Mutations in a minibinder designed against ribonuclease VapC

The target is ribonuclease VapC from Nitrospirales.

Target sequence: MNRPFLIDSDVLIDYLKGFDLACDLMETHIDRIGLSVITIAEIRAGIKGREEEQAFEQFLSAIPHYDVTRTIAEMGGDWVRQFGRSHGVEIPDALIAATAATHNLELKTLNTKHYPMIKDLAQAYQKS

Starting binder sequence: PTLEEQAAGAQAEIDYYKGRLAAYRRAGDKSMSAEATMRSLLVPIRLYRLLFLYLMKMIEKARQ

Structure prediction before any mutation:
């Protein structure tokens, strides 16, 4: 079975800006998309009006999204301890990585350098 | 309207505003406020299109 995707905020923001490569990724794999609650928070912080808010609420009501549990929090914290100084790993990215690991999700991101704990992570697409 | 019609309608609105943005750029339009407004209108439209495509796919899978 195809692994579900965990869509990082940079990819979702590119989609909302209409970048073709993000649109192609999201629409081609529409049945695999899902969001961390960390990504939900980042998108909500940027909502500018009622129409955006309503659209996002309806979208979230339909697609999978993943909470930060105690187990995910502990795993993410351990990775910040391990990679924080060497790779600049911050709590939000560590929690996203821990979510992906816990639920066996394929992380879709452009910022692969933020995820040293994920082996063989490739950029979701290349912006030229 | 059906989900297919709603997804197609959202794409038509996207195409319309993309065309208007391209026309503004070709004309050398100095109004950055109009461009920002059109980009802002596209955000909810793109979210609704993604939602409609998702729902169509889930219904399709449920019937198989």
């Amino acid at each position: 079975m195809n692994r579900p995707f965990l869509i990082d905020s940079d990819v979702l923001i590119d989609y909302l800006k209409g970048f073709d490569l993000a649109c192609d990724l999201m629409e081609t794999h529409i049945d695999r998309i899902g969001l961390s609650v960390i990504t939900i928070a980042e998108i909500r912080a940027g909502i500018k009006g009622r129409e955006e808010e309503q659209a996002f609420e309806q979208f979230l009501s339909a697609i999978p999204h993943y909470d930060v549990t105690r187990t995910i929090a502990e795993m993410g914290g351990d990775w910040v301890r391990q990679f924080g100084r060497s790779h600049g790993v911050e709590i939000p990215d560590a929690l996203i990585a821990a979510t992906a690991a816990t639920h066996n999700l394929e992380l879709k991101t452009l910022n692969t350098k933020h995820y040293p704990m994920i082996k063989d992570l490739a950029q979701a697409y290349q912006k030229s | 309207p059906t989900l297919e019609e709603q997804a197609a309608g959202a794409q038509a609105e996207i195409d319309y505003y993309k065309g208007r943005l391209a026309a503004y750029r070709r004309a050398g339009d100095k109004s950055m406020s109009a461009e920002a407004t059109m980009r802002s209108l596209l955000v909810p439209i793109r979210l609704y299109r993604l939602l409609f495509l998702y729902l169509m796919k889930m219904i399709e899978k449920a019937r198989q």

All structures and effects on binding described here are computer predictions, not measurements.

(1) The first mutant changes binder Leu51 to Phe and Lys57 to Glu, and ranks far worse than the starting design. In that design's second helix, Leu51 rests on target Gln58 and Phe59, and Lys57 lies against target Ile30 and Asp31. The mutant cannot be placed reliably on the target. A bulky ring may crowd the first site, or glutamate may repel Asp31 at the second. Both mutations are dropped.

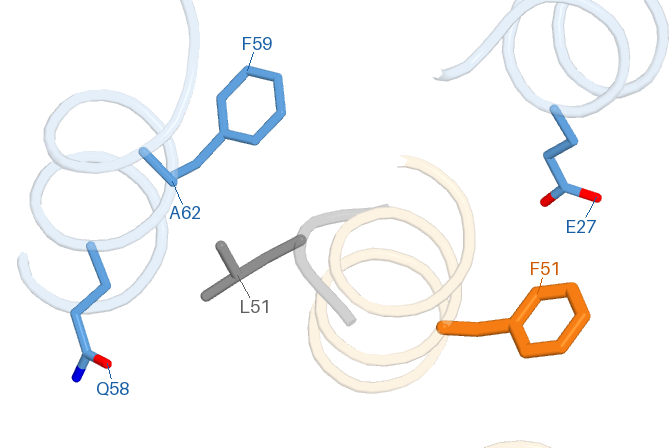
Leu51 to Phe, overlaid on the earlier pose near target Glu27, Gln58, Phe59 and Ala62, with the old side chain gray, the new one orange and target residues blue. In every panel, a dashed line is a polar contact in that particular model; only those that persist from model to model count as bonds in the text.

(2) Leu51 to Thr with Tyr54 to Leu is predicted to be tolerated, with no real gain. The shorter Thr51 keeps target Phe59 but lets go of Gln58. Leu54 retains the tyrosine's contacts with target Ile30, Ala62 and Ile63, and trades Pro64 for Phe59. An aliphatic side chain apparently covers this hydrophobic patch adequately. The starting design remains the best so far.

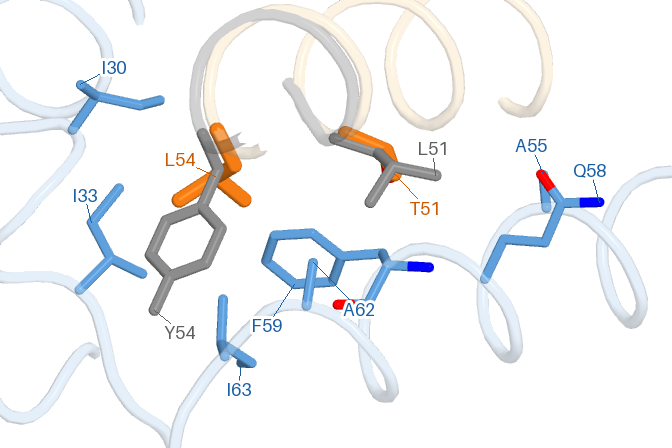
Tyr54 to Leu and Leu51 to Thr, with target Ile30, Phe59, Ala62 and Ile63 among the residues drawn.

(3) Changing Arg46 to Ile and Tyr54 to Phe gives a predicted loss. Binder Arg46 makes a backbone hydrogen bond with target Tyr15 and lies along Tyr15, Leu16 and Gly18, whereas Ile46 touches only Leu16. The binder docks differently, with Phe54 leaving target Ile30, Ile63 and Pro64 to sit on Gln58, Phe59 and Ala62. Either mutation could cause the shift, and neither is kept.

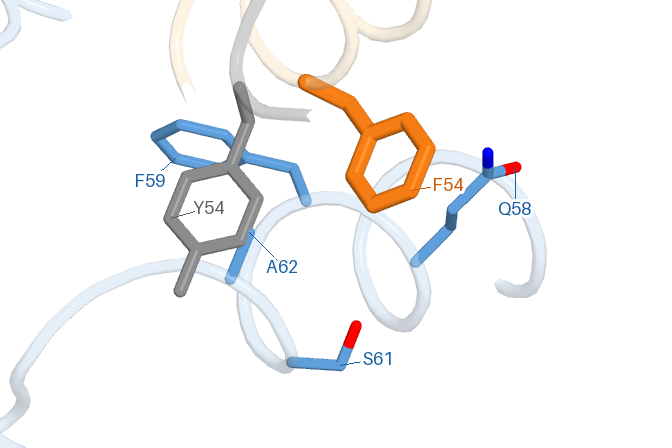
Tyr54 to Phe, with the old binder overlaid on the new pose, beside target Gln58, Phe59, Ser61 and Ala62.

(4) With Tyr16 to Glu in the first helix and Ala36 to Glu in the second, the binder is far more likely to bind, by the model. Neither position touches the target consistently, before or after. Instead, binder Tyr17 now leans on target Glu51 and binder Arg20 forms a salt bridge with it, while binder Val43 loses target Leu16. The effect seems indirect, perhaps through a repositioned first helix, and cannot be assigned to either glutamate. This mutant becomes the best design so far.

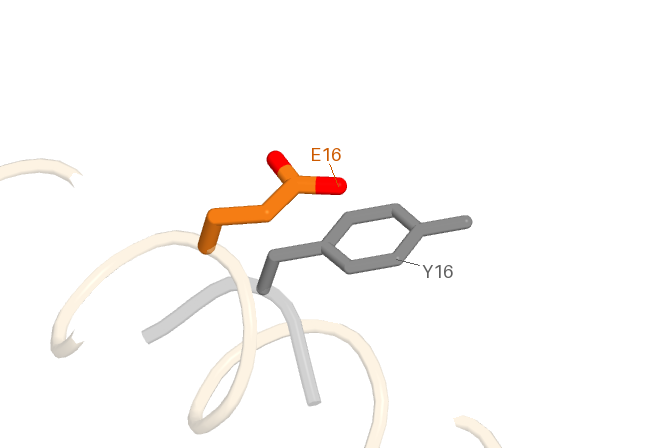
Tyr16 to Glu, with the old binder overlaid on the new pose and no target residue close enough to draw.

(5) Arg20 to Asp with Lys57 to Gln ranks far worse than the best design so far, mutant 4. Asp20 cannot make the arginine's salt bridge to target Glu51 and has no lasting contact of its own. Gln57 still lies against target Ile30 and Asp31. Reversing the charge facing Glu51 is the likelier cause, although both mutations make the binder more negative near acidic target residues. Both are discarded.

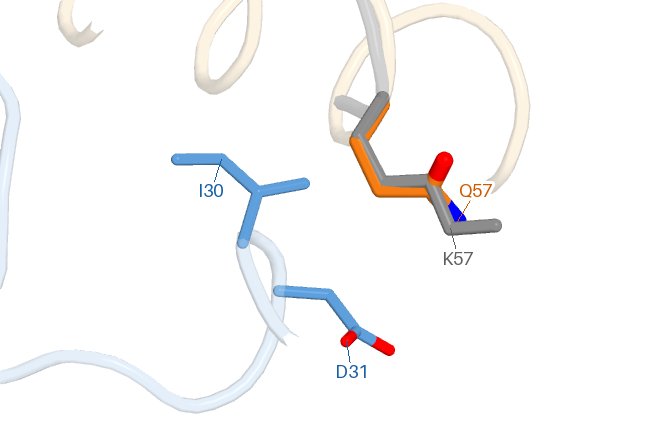
Lys57 to Gln beside target Ile30 and Asp31.

(6) The ranking is essentially unchanged by Arg39 to Lys and Arg49 to Gln. Binder Arg39 sits near the like charge of target Lys48, while Lys39 stays clear of the target. Gln49 gives up the salt bridge to target Glu27 and only grazes Tyr15, and binder Pro44 loses target Glu51 and Glu52. Relief of repulsion may offset these losses, or the bridge may matter little. Mutant 4 is retained.

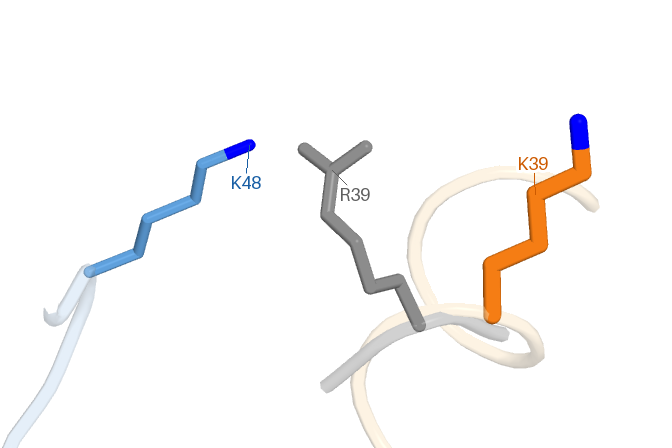
Arg39 to Lys near target Lys48.

(7) Leu50 to Phe together with Lys57 to Arg is predicted to be damaging. Binder Leu50 occupies a hydrophobic pocket formed by target Tyr15, Met26, Ile30, Ile33 and Phe59. Phe50 keeps these contacts and adds Ile63, and Arg57 gains a salt bridge to target Asp31. Further up the helix, however, binder Val43 and Pro44 move off target Glu52, and binder Arg46 loses a hydrogen bond to the target's Leu16 backbone. The larger ring may displace the helix. The pair is not kept.

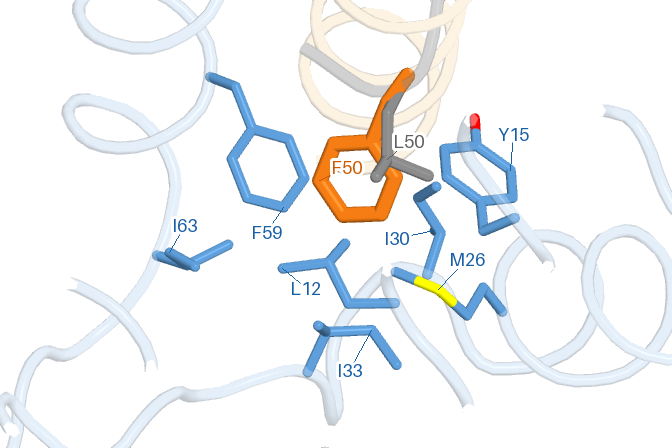
Leu50 to Phe among target Leu12, Tyr15, Met26, Ile30, Ile33, Phe59 and Ile63.

(8) The mutant with Tyr48 to Trp and Leu53 to Ile ranks worse. Trp48 keeps the tyrosine's contacts with target Ala55 and Gln58 and extends to Gln54, while Ile53 meets target Glu27 and Ile30 as leucine does. Binder Tyr54 gains a hydrogen bond to the target's Ala62 backbone, but binder Leu47 loses target Phe59 and Pro44 loses both neighbouring glutamates. These mixed changes do not clearly explain the result. Mutant 4 stays ahead.

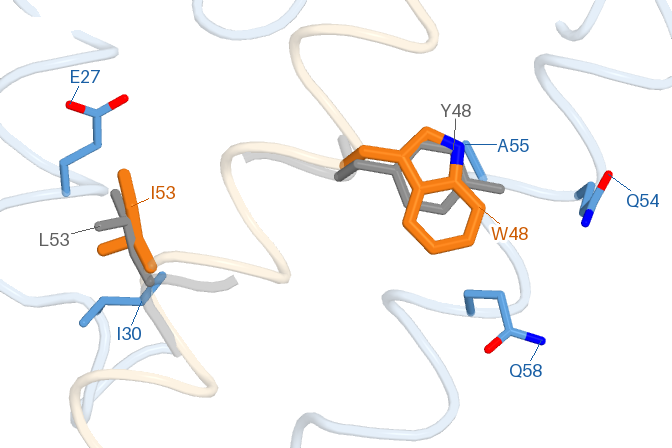
Tyr48 to Trp and Leu53 to Ile, with target Glu27, Ile30, Gln54, Ala55 and Gln58.

(9) Ser40 to Thr and Arg49 to Lys bring neither a predicted gain nor a loss. Binder Ser40 only brushes target Glu51 and Glu52, whereas Thr40 settles against Glu51. Lys49 preserves the positive charge and the salt bridge to target Glu27. The bridge from binder Arg20 to target Glu51 disappears without an overall penalty, so that pairing does not appear indispensable. Neither mutation is carried forward.

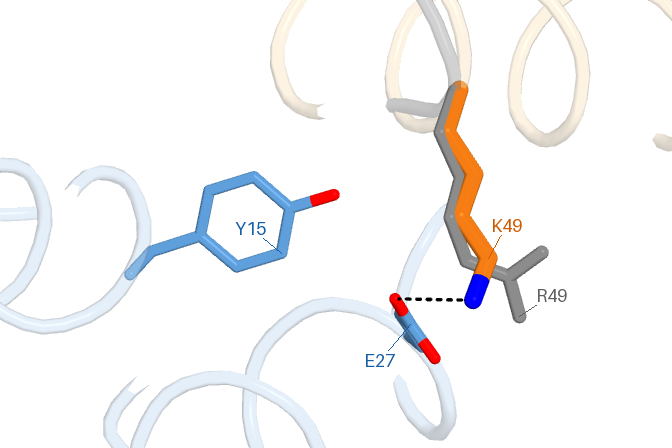
Arg49 to Lys beside target Tyr15 and Glu27.

(10) A large predicted loss follows Leu47 to Met and Leu50 to Lys. Both leucines lie in the middle of the interface, with Leu47 on target Leu16, Ala55, Phe56 and Phe59, and Leu50 in the adjoining pocket. The mutant has no dependable binding position. Burying a charged lysine among hydrophobic residues is the more obvious cost, though the flexible methionine may contribute. The leucines are retained.

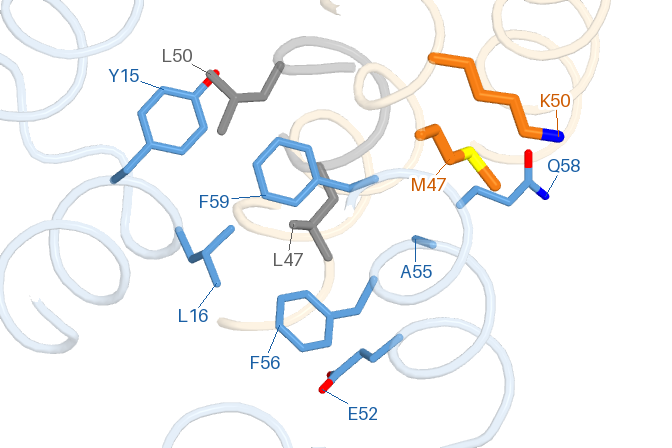
Leu50 to Lys and Leu47 to Met, overlaid on the earlier pose, with target residues including Tyr15, Leu16, Phe56 and Phe59.

(11) Arg46 to Gly with Leu51 to Ile makes the binder far less likely to bind, by the model. In mutant 4, Arg46 donates hydrogen bonds to the backbone of target Leu16 and Lys17. Gly46 has no side chain to do this and scarcely reaches Leu16. Ile51 leaves target Gln58 and Phe59 for a faint contact with Ala55, and the binder sits differently. Glycine probably both removes an anchor and loosens the helix, but its effect is not isolated. The mutant is set aside.

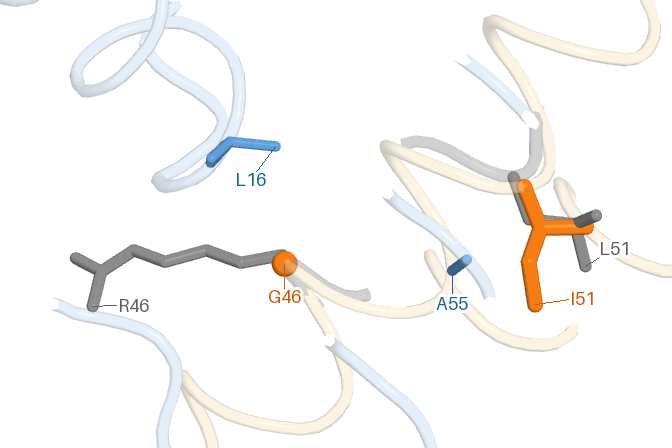
Arg46 to Gly and Leu51 to Ile, with the old binder overlaid on the new pose, near target Leu16 and Ala55.

(12) Arg46 to Gln and Lys57 to Asn rank about level with the best design so far. Gln46 gives up the bonds to target Leu16 and Lys17, but bonds to the backbone of Tyr15 and stays against Tyr15 and Leu16. Asn57 keeps target Ile30 and loses Asp31, while binder Ser40 gains a hydrogen bond to target Glu52. Set beside the isoleucine and glycine mutants, this suggests that position 46 needs a long hydrogen-bond donor more than a charge. Mutant 4 remains in place.

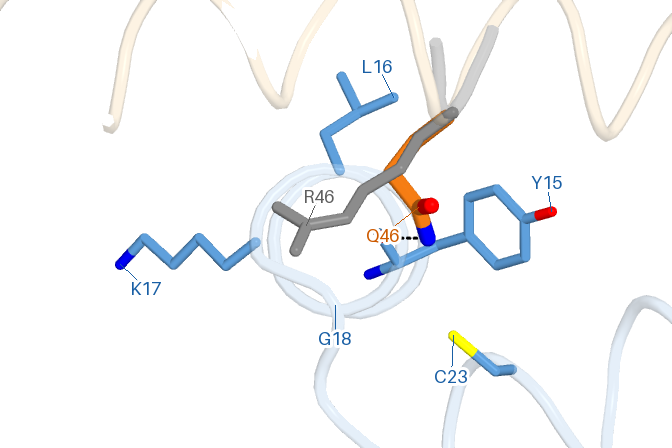
Arg46 to Gln with target Tyr15, Leu16, Lys17, Gly18 and Cys23.

(13) Val43 to Ala combined with Arg49 to Met is predicted to be highly damaging. Binder Val43 rests on target Glu52 and Arg49 pairs with target Glu27, but the mutant's placement is too uncertain to assign contacts. Mutant 6 tolerates losing the same salt bridge, so that loss alone is an unlikely explanation. Reduced packing at position 43, or a nonpolar methionine beside Glu27, may be responsible. Both mutations are dropped.

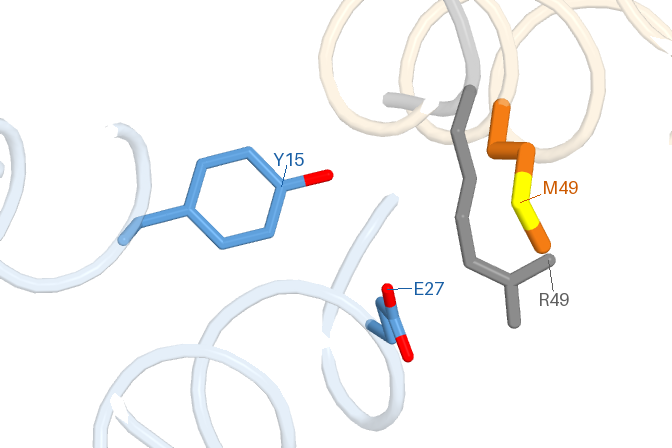
Arg49 to Met beside target Tyr15 and Glu27.

(14) Pro44 to Ile with Met58 to Gln is predicted to be advantageous. Ile44 lies on target Glu51 and Glu52 as the proline does, while Gln58 makes only a marginal contact with target Asp31, where methionine packs. Binder Tyr17 gains a hydrogen bond to target Glu51 and binder Ser40 gains one to Glu52, although Leu47 loses target Phe59. Replacing a mid-helix proline restores a backbone NH and may regularize the helix, but the glutamine could also contribute. Both mutations join the two glutamates in the new best design so far.

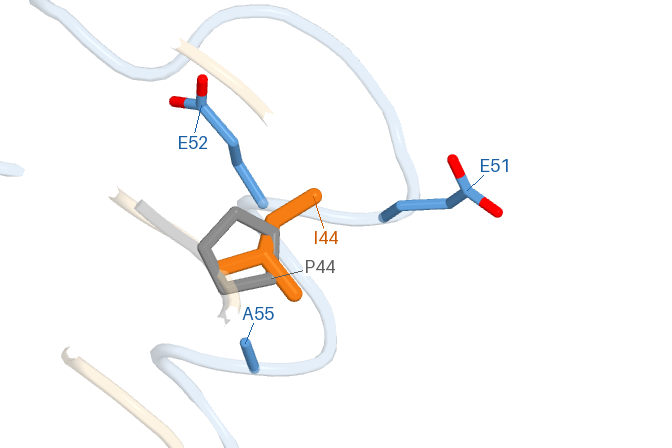
Pro44 to Ile with target Glu51, Glu52 and Ala55.

(15) Relative to mutant 14, Tyr17 to Ser and Lys57 to Arg are predicted to be neutral. Ser17 loses the tyrosine's packing and hydrogen bond with target Glu51. Arg57 keeps target Ile30 and Asp31 and adds a salt bridge to the latter. The changes may cancel, or each may be minor. Tolerance of Arg57 here points to Phe50 as the likelier problem in mutant 7. Mutant 14 is retained.

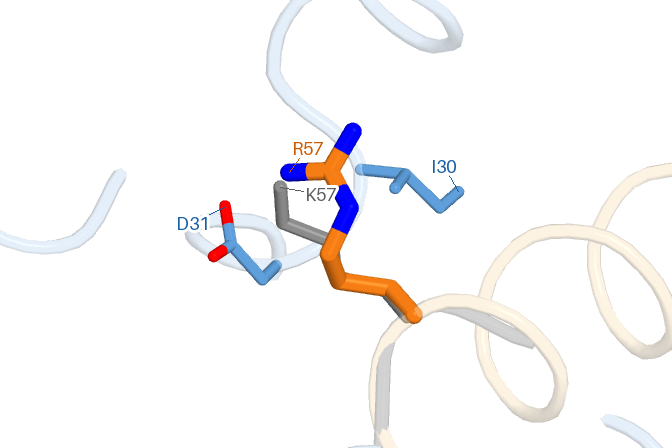
Lys57 to Arg beside target Ile30 and Asp31.

(16) The mutant carrying Arg20 to Asn and Arg46 to Ile ranks far worse. It removes the side chains that pair with target Glu51 and bond to the target's Leu16 backbone, and no reliable docking arrangement emerges. The result agrees with the losses in mutants 3 and 5, but does not separate the two positions. Neither mutation is kept.

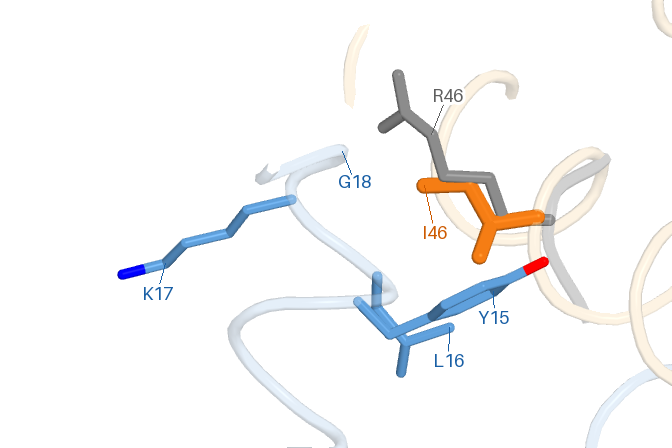
Arg46 to Ile, overlaid on the earlier pose, with target Tyr15, Leu16, Lys17 and Gly18.

The best design overall is mutant 14, which carries Tyr16 to Glu, Ala36 to Glu, Pro44 to Ile and Met58 to Gln. It ranks far better than the starting design, and its interface is predicted with confidence.

Final binder sequence: PTLEEQAAGAQAEIDEYKGRLAAYRRAGDKSMSAEETMRSLLVIIRLYRLLFLYLMKQIEKARQ

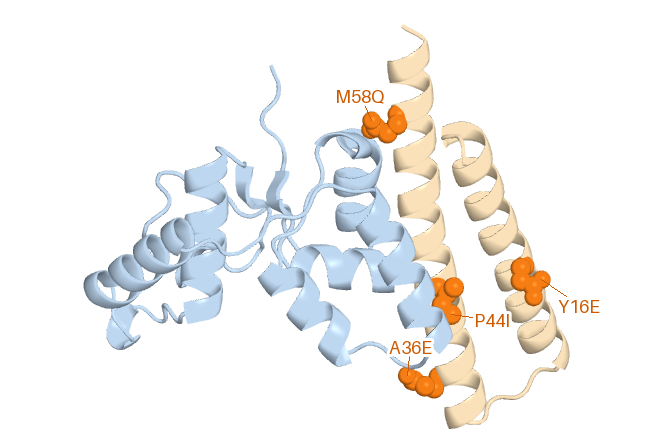
The final complex, with the target pale blue, the binder pale orange and side chains that differ from the start shown as orange spheres.

For this target, the predictions favor a helix with a moderately sized hydrophobic face. Binder Leu47, Leu50 and Leu51 cover target Tyr15, Leu16, Met26, Phe56 and Phe59, flanked by binder Val43, Ile44, Tyr48 and Leu53. Position 54 takes tyrosine or leucine against target Ile30, Ala62 and Ile63. Around this face, the predictions favor arginine or glutamine at binder position 46 to bond with the target backbone, and arginine at position 20 facing target Glu51. Arginine, lysine or glutamine suits position 49 near target Glu27, and lysine, arginine or asparagine suits position 57 near target Asp31. Glutamates at binder positions 16 and 36 are favored as a pair, as are Ile44 and Gln58.

Because every mutant pairs mutations, the features to avoid are inferred. They are larger aromatic rings at binder positions 48, 50 and 51, a charge in the pocket at 50, loss of the polar side chain at 46, a smaller residue at 43, proline at 44, and acidic residues facing target Glu51 or Asp31.